Client: The target is coiled-coil-helix-coiled-coil-helix domain-containing protein 7 from Cimicoidea, possibly just one domain of it, and my design is a 70-residue minibinder.

Target: MANDSKLTRKERNLRAQLNNEENNPCYKEHVFSLNCLAQNNYNGEVCQNHFANYRTCRTFWHAVIRKRRNEGIEPHLPPLEERQTIKDNFLKKGAL

Starting design: MSIEEKLYKEIKKLYEKLKKIEDKNKRYAVLNAFVYEIEEEIFMSPEGEELLKKLDKIVEKLEKKFLKEE

Here is the predicted structure of the unmutated complex.
Amino acid sequence: MANDSKLTRKERNLRAQLNNEENNPCYKEHVFSLNCLAQNNYNGEVCQNHFANYRTCRTFWHAVIRKRRNEGIEPHLPPLEERQTIKDNFLKKGAL
Amino acid sequence: MSIEEKLYKEIKKLYEKLKKIEDKNKRYAVLNAFVYEIEEEIFMSPEGEELLKKLDKIVEKLEKKFLKEE
Repeated sequence: MANDSKLTRKERNLRAQLNNEENNPCYKEHVFSLNCLAQNNYNGEVCQNHFANYRTCRTFWHAVIRKRRNEGIEPHLPPLEERQTIKDNFLKKGAL
Repeated sequence: MSIEEKLYKEIKKLYEKLKKIEDKNKRYAVLNAFVYEIEEEIFMSPEGEELLKKLDKIVEKLEKKFLKEE
């Protein structure tokens, strides 16, 4: 029963990464999904739009990271301050 | 083993793990941790964009199955 009250070390590490805005560029979308679940007795069907938004966000940032990696730009995950500008430019242009 | 074969093997393991978890908050945490980890592997493959689309559909099905009030 030791693991029932605690996540594994790997699970705790990943949870910490996801709950950190610096490490998770989709932190707000993650929180929106968690809040929806909490507000709706964990009925995922009600929260599908939030889940889809989170997945779309992850797909976008993976593409950004890949482009930066291929171009030799570090850090591969953009600094926190640059992220809103990158997102806004993409929404205006429809392209990276 | 191909990256696609590894993906489906890992999804089967995830499915069995989710069945054993009753707490839906923990189910969501486990599912998201899995997706984050497997995306890192898929991202680097030549087939990555196609596999990410397949993963997205699979994750949607898992969400519907394991994050409902039942």

What is the site like?

Consultant: It is mostly helical, with hydrophobic patches at target Leu14 and Leu18 and at Leu34, Leu37 and Phe51, plus basic residues such as Lys10, Arg55 and Arg58. The binder meets it mainly through its second and third helices and its tail. All structures and outcomes here are model predictions, not assay measurements.

Client: What does A33D/E49S do to the starting design?

Consultant: The predicted effect is negative. Binder Ala33 rests against target Leu14, while binder Glu49 only grazes target Arg66. A charge beside leucine may be costly, but the candidate has no reliable pose, and the two replacements cannot be separated.

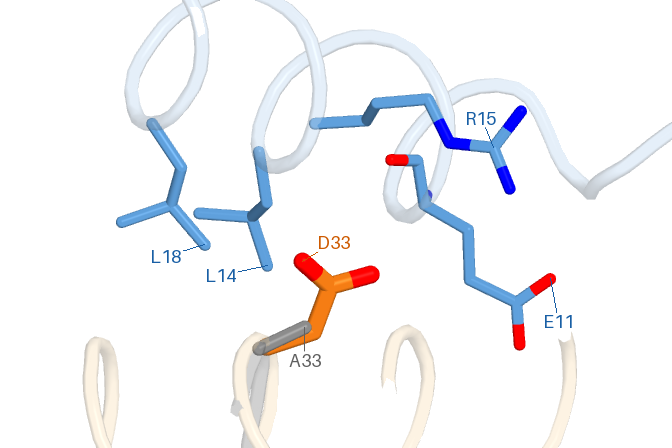
A33D overlaid on the earlier pose near target Leu14 and Arg15, with the old side chain gray, the new one orange and target residues blue. Each close-up shows one of several predicted models, with close polar atoms joined by dashes; a bond that most other predictions lack is treated as absent in the text.

Client: And E39R/L67E?

Consultant: Computed binding goes down sharply, and the placement becomes uncertain. Binder Glu39 pairs with target Arg58 and hydrogen-bonds to His62, while binder Leu67 touches target Phe51. Arginine would face a like charge and glutamate an aromatic ring, so either could be responsible.

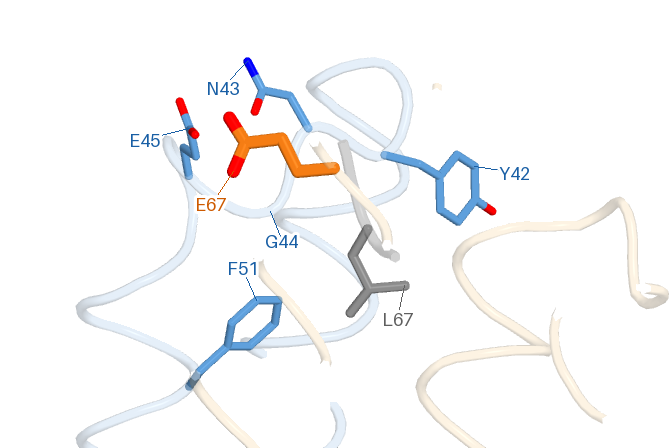
L67E overlaid on the earlier pose, with target Gly44, Glu45 and Phe51.

Client: How does K26E fare?

Consultant: It is superior by the score and becomes the working design. Binder Lys26 touched target Leu7. Glutamate keeps that contact, reaches target Asp4 and hydrogen-bonds to the Ser5 backbone. Binder Ile21 also meets target Lys6, and binder Phe43 gains a backbone hydrogen bond with target Arg66. An acid may suit this generally basic end of the target.

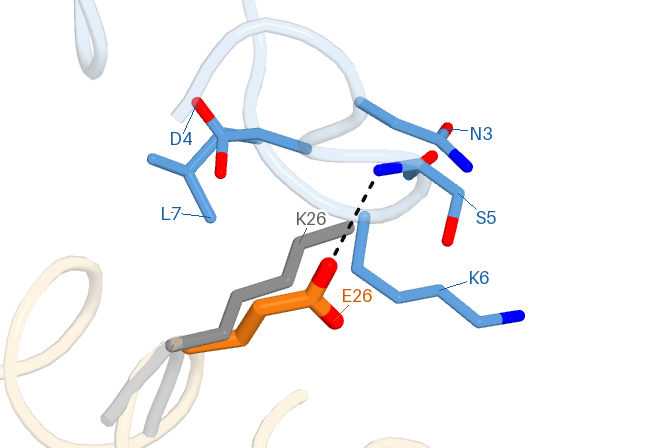
K26E with target Asp4, Ser5, Lys6 and Leu7.

Client: What about Y36W/E69K on that design?

Consultant: This pair is predicted to be harmful. Binder Tyr36 lies against target Leu14, Leu18 and Arg58; tryptophan trades Leu14 for Asn24. Binder residue 69 touches target Asn43 either way, and binder Glu26 loses its hydrogen bond. The larger ring may fit poorly, though it is not tested alone.

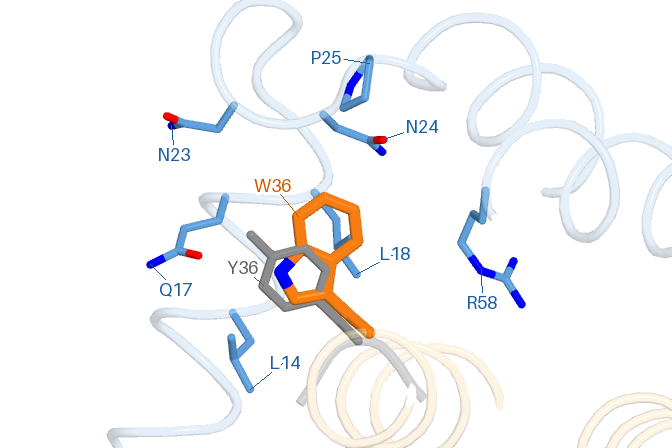
Y36W with target Leu14, Leu18, Asn24 and Arg58.

Client: Suppose the tail gets L67F/K68P.

Consultant: Computed binding goes up, and both replacements join the working design. Binder Phe67 contacts target Leu37 where leucine met Phe51, and keeps the backbone hydrogen bond to Gly44. Binder Lys68 lay against target Glu45, whereas proline just brushes Tyr42 and Asn43. Binder Asn32 gains contact with target His30, although binder Glu26 loses its bond to target Ser5. Aromatic packing or a stiffer tail could explain the gain.

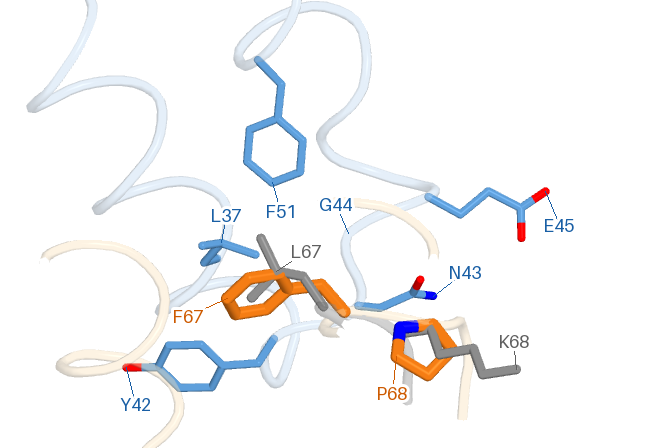
L67F/K68P with target Leu37, Tyr42, Gly44 and Phe51.

Client: Does E69Q matter?

Consultant: It is predicted to be harmless but no improvement, so it is not kept. Glutamine preserves the binder's contact with target Asn43 and removes a like charge near Glu45, while binder Val30 leaves target Leu7. That repulsion apparently costs little.

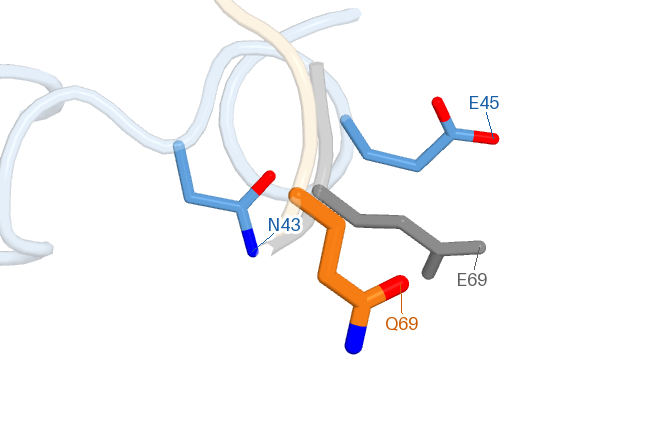
E69Q with target Asn43 and Glu45.

Client: What happens with Y28E/E60Q?

Consultant: The predicted effect is strongly negative, with no dependable pose. Binder Tyr28 hydrogen-bonds to target Ser33 and nestles against Leu34, Leu37 and Phe51, while binder Glu60 forms a salt bridge with target Arg55. The candidate puts a charge in the hydrophobic patch and neutralizes the bridging acid, and both may hurt.

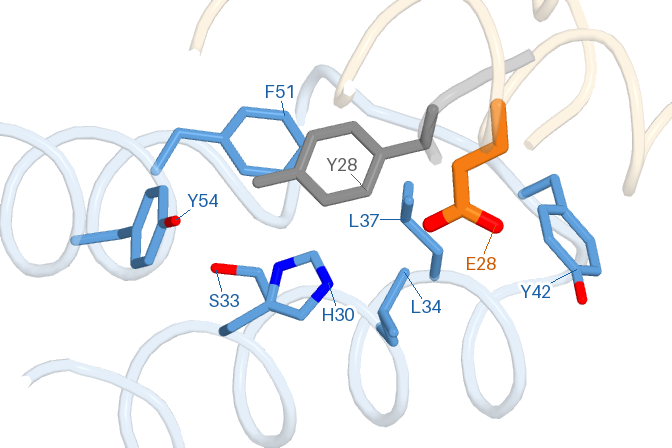
Y28E with target Ser33, Leu34, Leu37 and Phe51.

Client: And E63D?

Consultant: It is far inferior by the score. Binder Glu63 lies against target Phe51 while pairing with Arg55; with aspartate, the model cannot place the binder confidently. The charge is the same, so I infer that glutamate's extra carbon supplies necessary reach and packing.

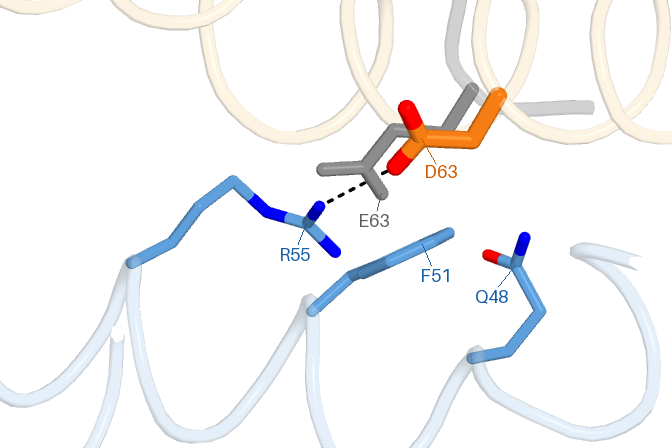
E63D with target Gln48, Phe51 and Arg55.

Client: What does F67Y do?

Consultant: Computed binding holds about level, and the working design keeps phenylalanine. Tyrosine still meets target Leu37 and touches Gly44, though without the backbone hydrogen bond, and binder Glu63 adds packing against target Arg55. The hydroxyl seems tolerated but unrewarded.

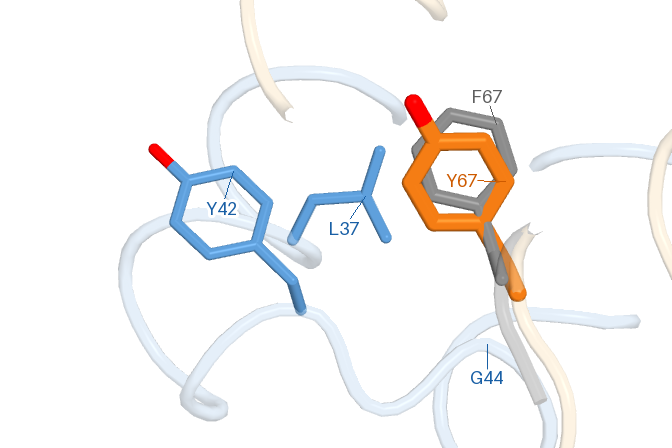
F67Y with target Leu37, Tyr42 and Gly44.

Client: How about E39Q?

Consultant: The replacement is predicted to be harmful. Binder Gln39 retains the hydrogen bond and packing with target His62 but loses the salt bridge to Arg58. Since the shape hardly changes, the charge itself probably matters.

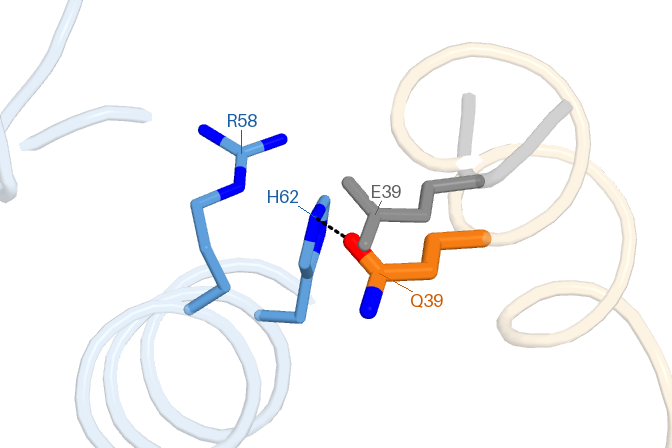
E39Q with target Arg58 and His62.

Client: And A33D by itself?

Consultant: Computed binding goes down steeply. Binder Asp33 forms a salt bridge with target Arg15 but gives up alanine's contact with Leu14, and binder Val30 slips off target Leu7. The new ion pair apparently cannot make up for close nonpolar packing.

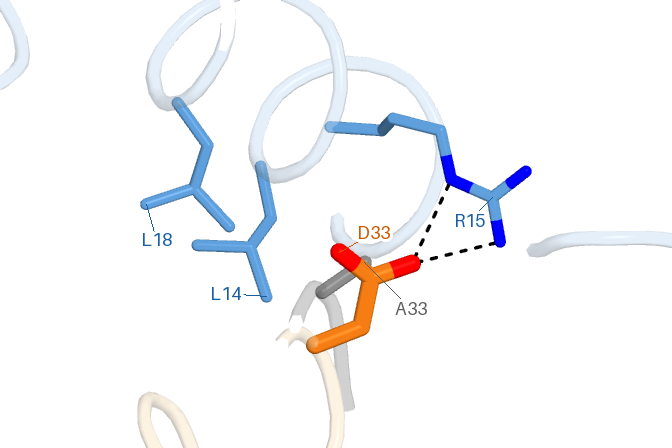
A33D with target Leu14, Arg15 and Leu18.

Client: What comes of A33S/E40G?

Consultant: The candidate is much inferior by the score and has no trustworthy pose. Serine makes the binder's contact with target Leu14 more polar. Binder Glu40 only skims target Arg58 and His62, but glycine could loosen the second helix. Neither replacement can take the blame alone.

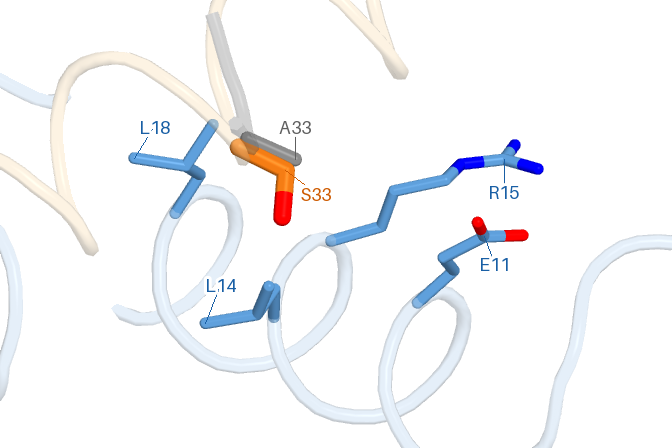
A33S overlaid on the earlier pose, with target Glu11, Leu14, Arg15 and Leu18.

Client: What about E37P/E39Q?

Consultant: It is predicted to be very harmful, again without a reliable placement. The binder's Glu37 and Glu39 pair with target Lys10 and Arg58 respectively, and both charges disappear. The loss exceeds that of E39Q alone, plausibly because proline also disrupts the helix.

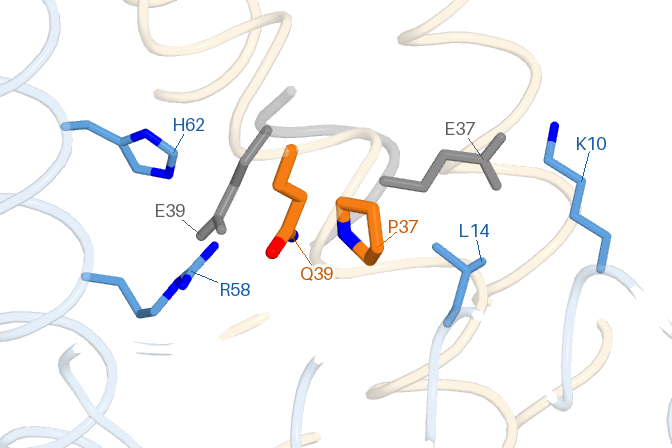
E37P/E39Q overlaid on the earlier pose, with target Lys10, Arg58 and His62.

Client: And A33Y/E39D?

Consultant: The predicted effect is heavily negative. Binder Tyr33 touches target Leu18 instead of Leu14, and binder Asp39 makes no lasting contact, giving up target Arg58 and His62. The binder's Val30 and Asn32 also lose their partners. Tyrosine may be too bulky and aspartate too short, but their shares are unknown.

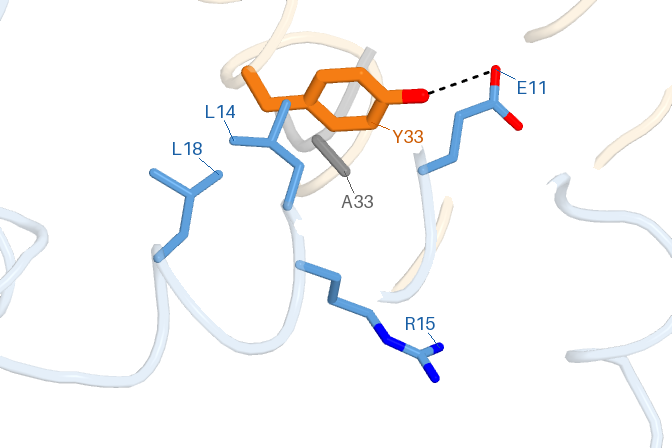
A33Y with target Glu11, Leu14, Arg15 and Leu18.

Client: How does N25F/E69K compare?

Consultant: Computed binding goes up substantially, making this the working design. Binder Asn25 touched target Tyr42, whereas phenylalanine settles on Leu34. Binder Lys69 leaves target Asn43 and only grazes Glu45, now with opposite charge. The gain comes even though binder Val30 loses target Leu7 and binder Glu39 loses its hydrogen bond to target His62. I suspect the added hydrophobic packing, as E69Q changes little, but neither replacement is isolated.

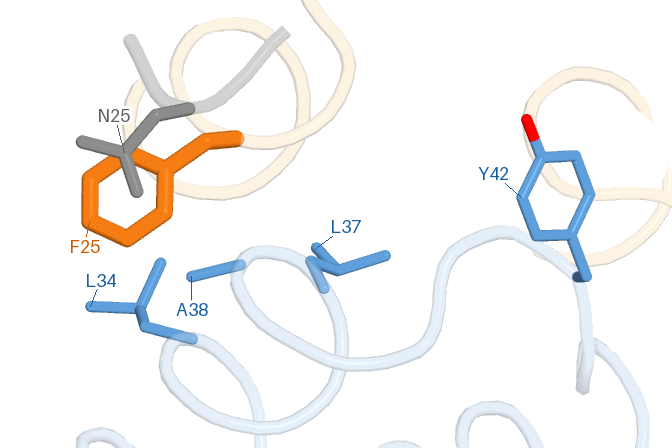
N25F with target Leu34, Leu37, Ala38 and Tyr42.

Client: What does Y36W/E40K do from there?

Consultant: It is markedly inferior by the score. Binder Tyr36 contacts target Leu14, Gln17 and Leu18, hydrogen-bonding to Gln17. Tryptophan instead bonds to the target's Asn23 backbone and lies against Asn24, Pro25, Arg58 and His62. Binder Glu40 had no stable partner, and lysine scarcely reaches target Asn23. The pose shifts: binder Phe25 finds new contacts, but binder Lys17, Asn32 and Ala33 lose interactions. Both candidates carrying Trp36 lose its Leu14 contact, which casts suspicion on the ring.

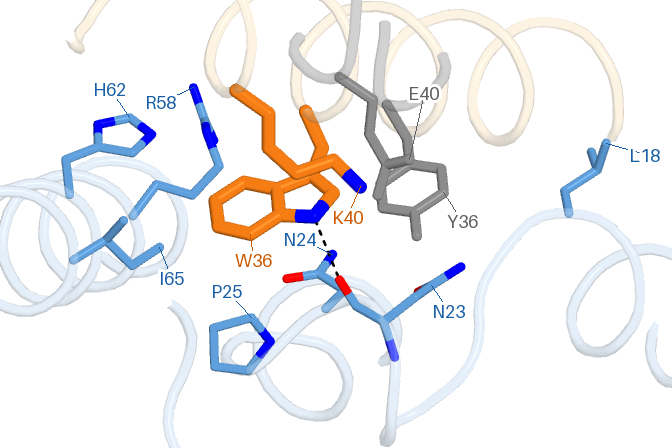
Y36W/E40K with target Leu18, Asn23, Asn24, Arg58 and His62.

Client: And Y28R?

Consultant: The predicted effect is severely negative. Binder Arg28 still touches target Ser33, Leu34, Leu37 and Phe51, but the hydrogen bond to Ser33 goes, and binder Phe34 leaves target Glu11. A flexible, charged chain is probably a poor substitute for a ring among those hydrophobic neighbors.

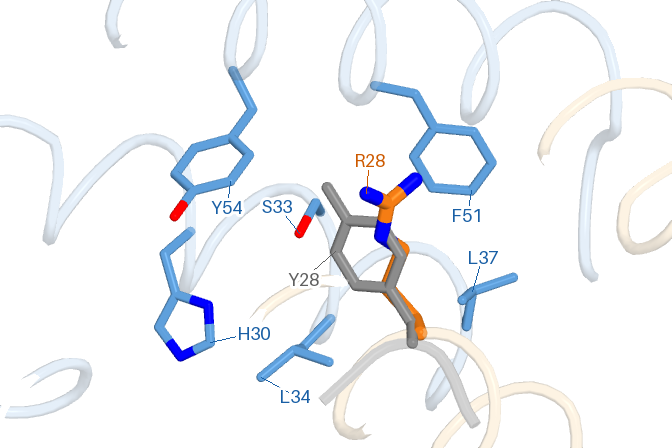
Y28R with target Ser33, Leu34, Leu37 and Phe51.

Client: Which design is best overall?

Consultant: The one carrying N25F/K26E/L67F/K68P/E69K. It is far superior to the start by the score, and its predicted interface is confident.

Final design: MSIEEKLYKEIKKLYEKLKKIEDKFERYAVLNAFVYEIEEEIFMSPEGEELLKKLDKIVEKLEKKFFPKE

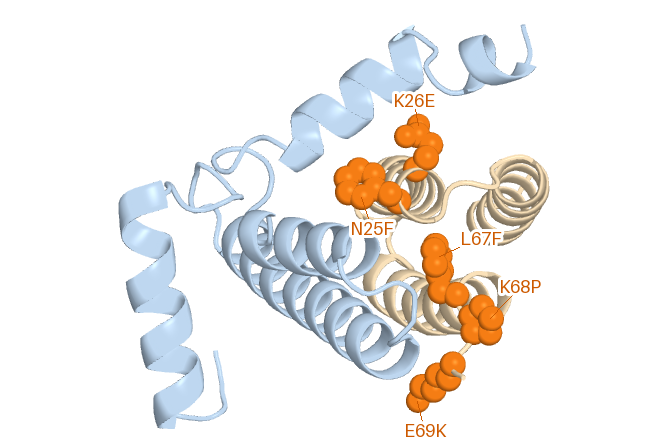
The final complex, with the target pale blue, the binder pale orange and side chains that differ from the start as orange spheres.

Client: So what does this target want from a binder?

Consultant: The predictions favor aromatic cover for target Leu34, Leu37 and Phe51: binder Tyr28, flanked by Phe25 and by phenylalanine or tyrosine at 67. Against target Leu14, they favor small, nonpolar binder Ala33, with Tyr36 alongside.

They also favor acids with enough reach for the target's basic residues, especially binder Glu39 for Arg58 and Glu63 for Arg55. Binder Glu26 helps too, and pairs with target Arg15 in the final model. Binder Glu37, Asp56 and Glu60 add salt bridges, and binder Phe43 covers target His62, Ile65 and Arg66, though none of those four is tested alone.

The predictions argue against charge at binder positions 28 and 33, neutralizing Glu39 and shortening Glu63. Less certainly, since these come only in pairs, they discourage bulk at 33, tryptophan at 36, and proline or glycine within the second helix.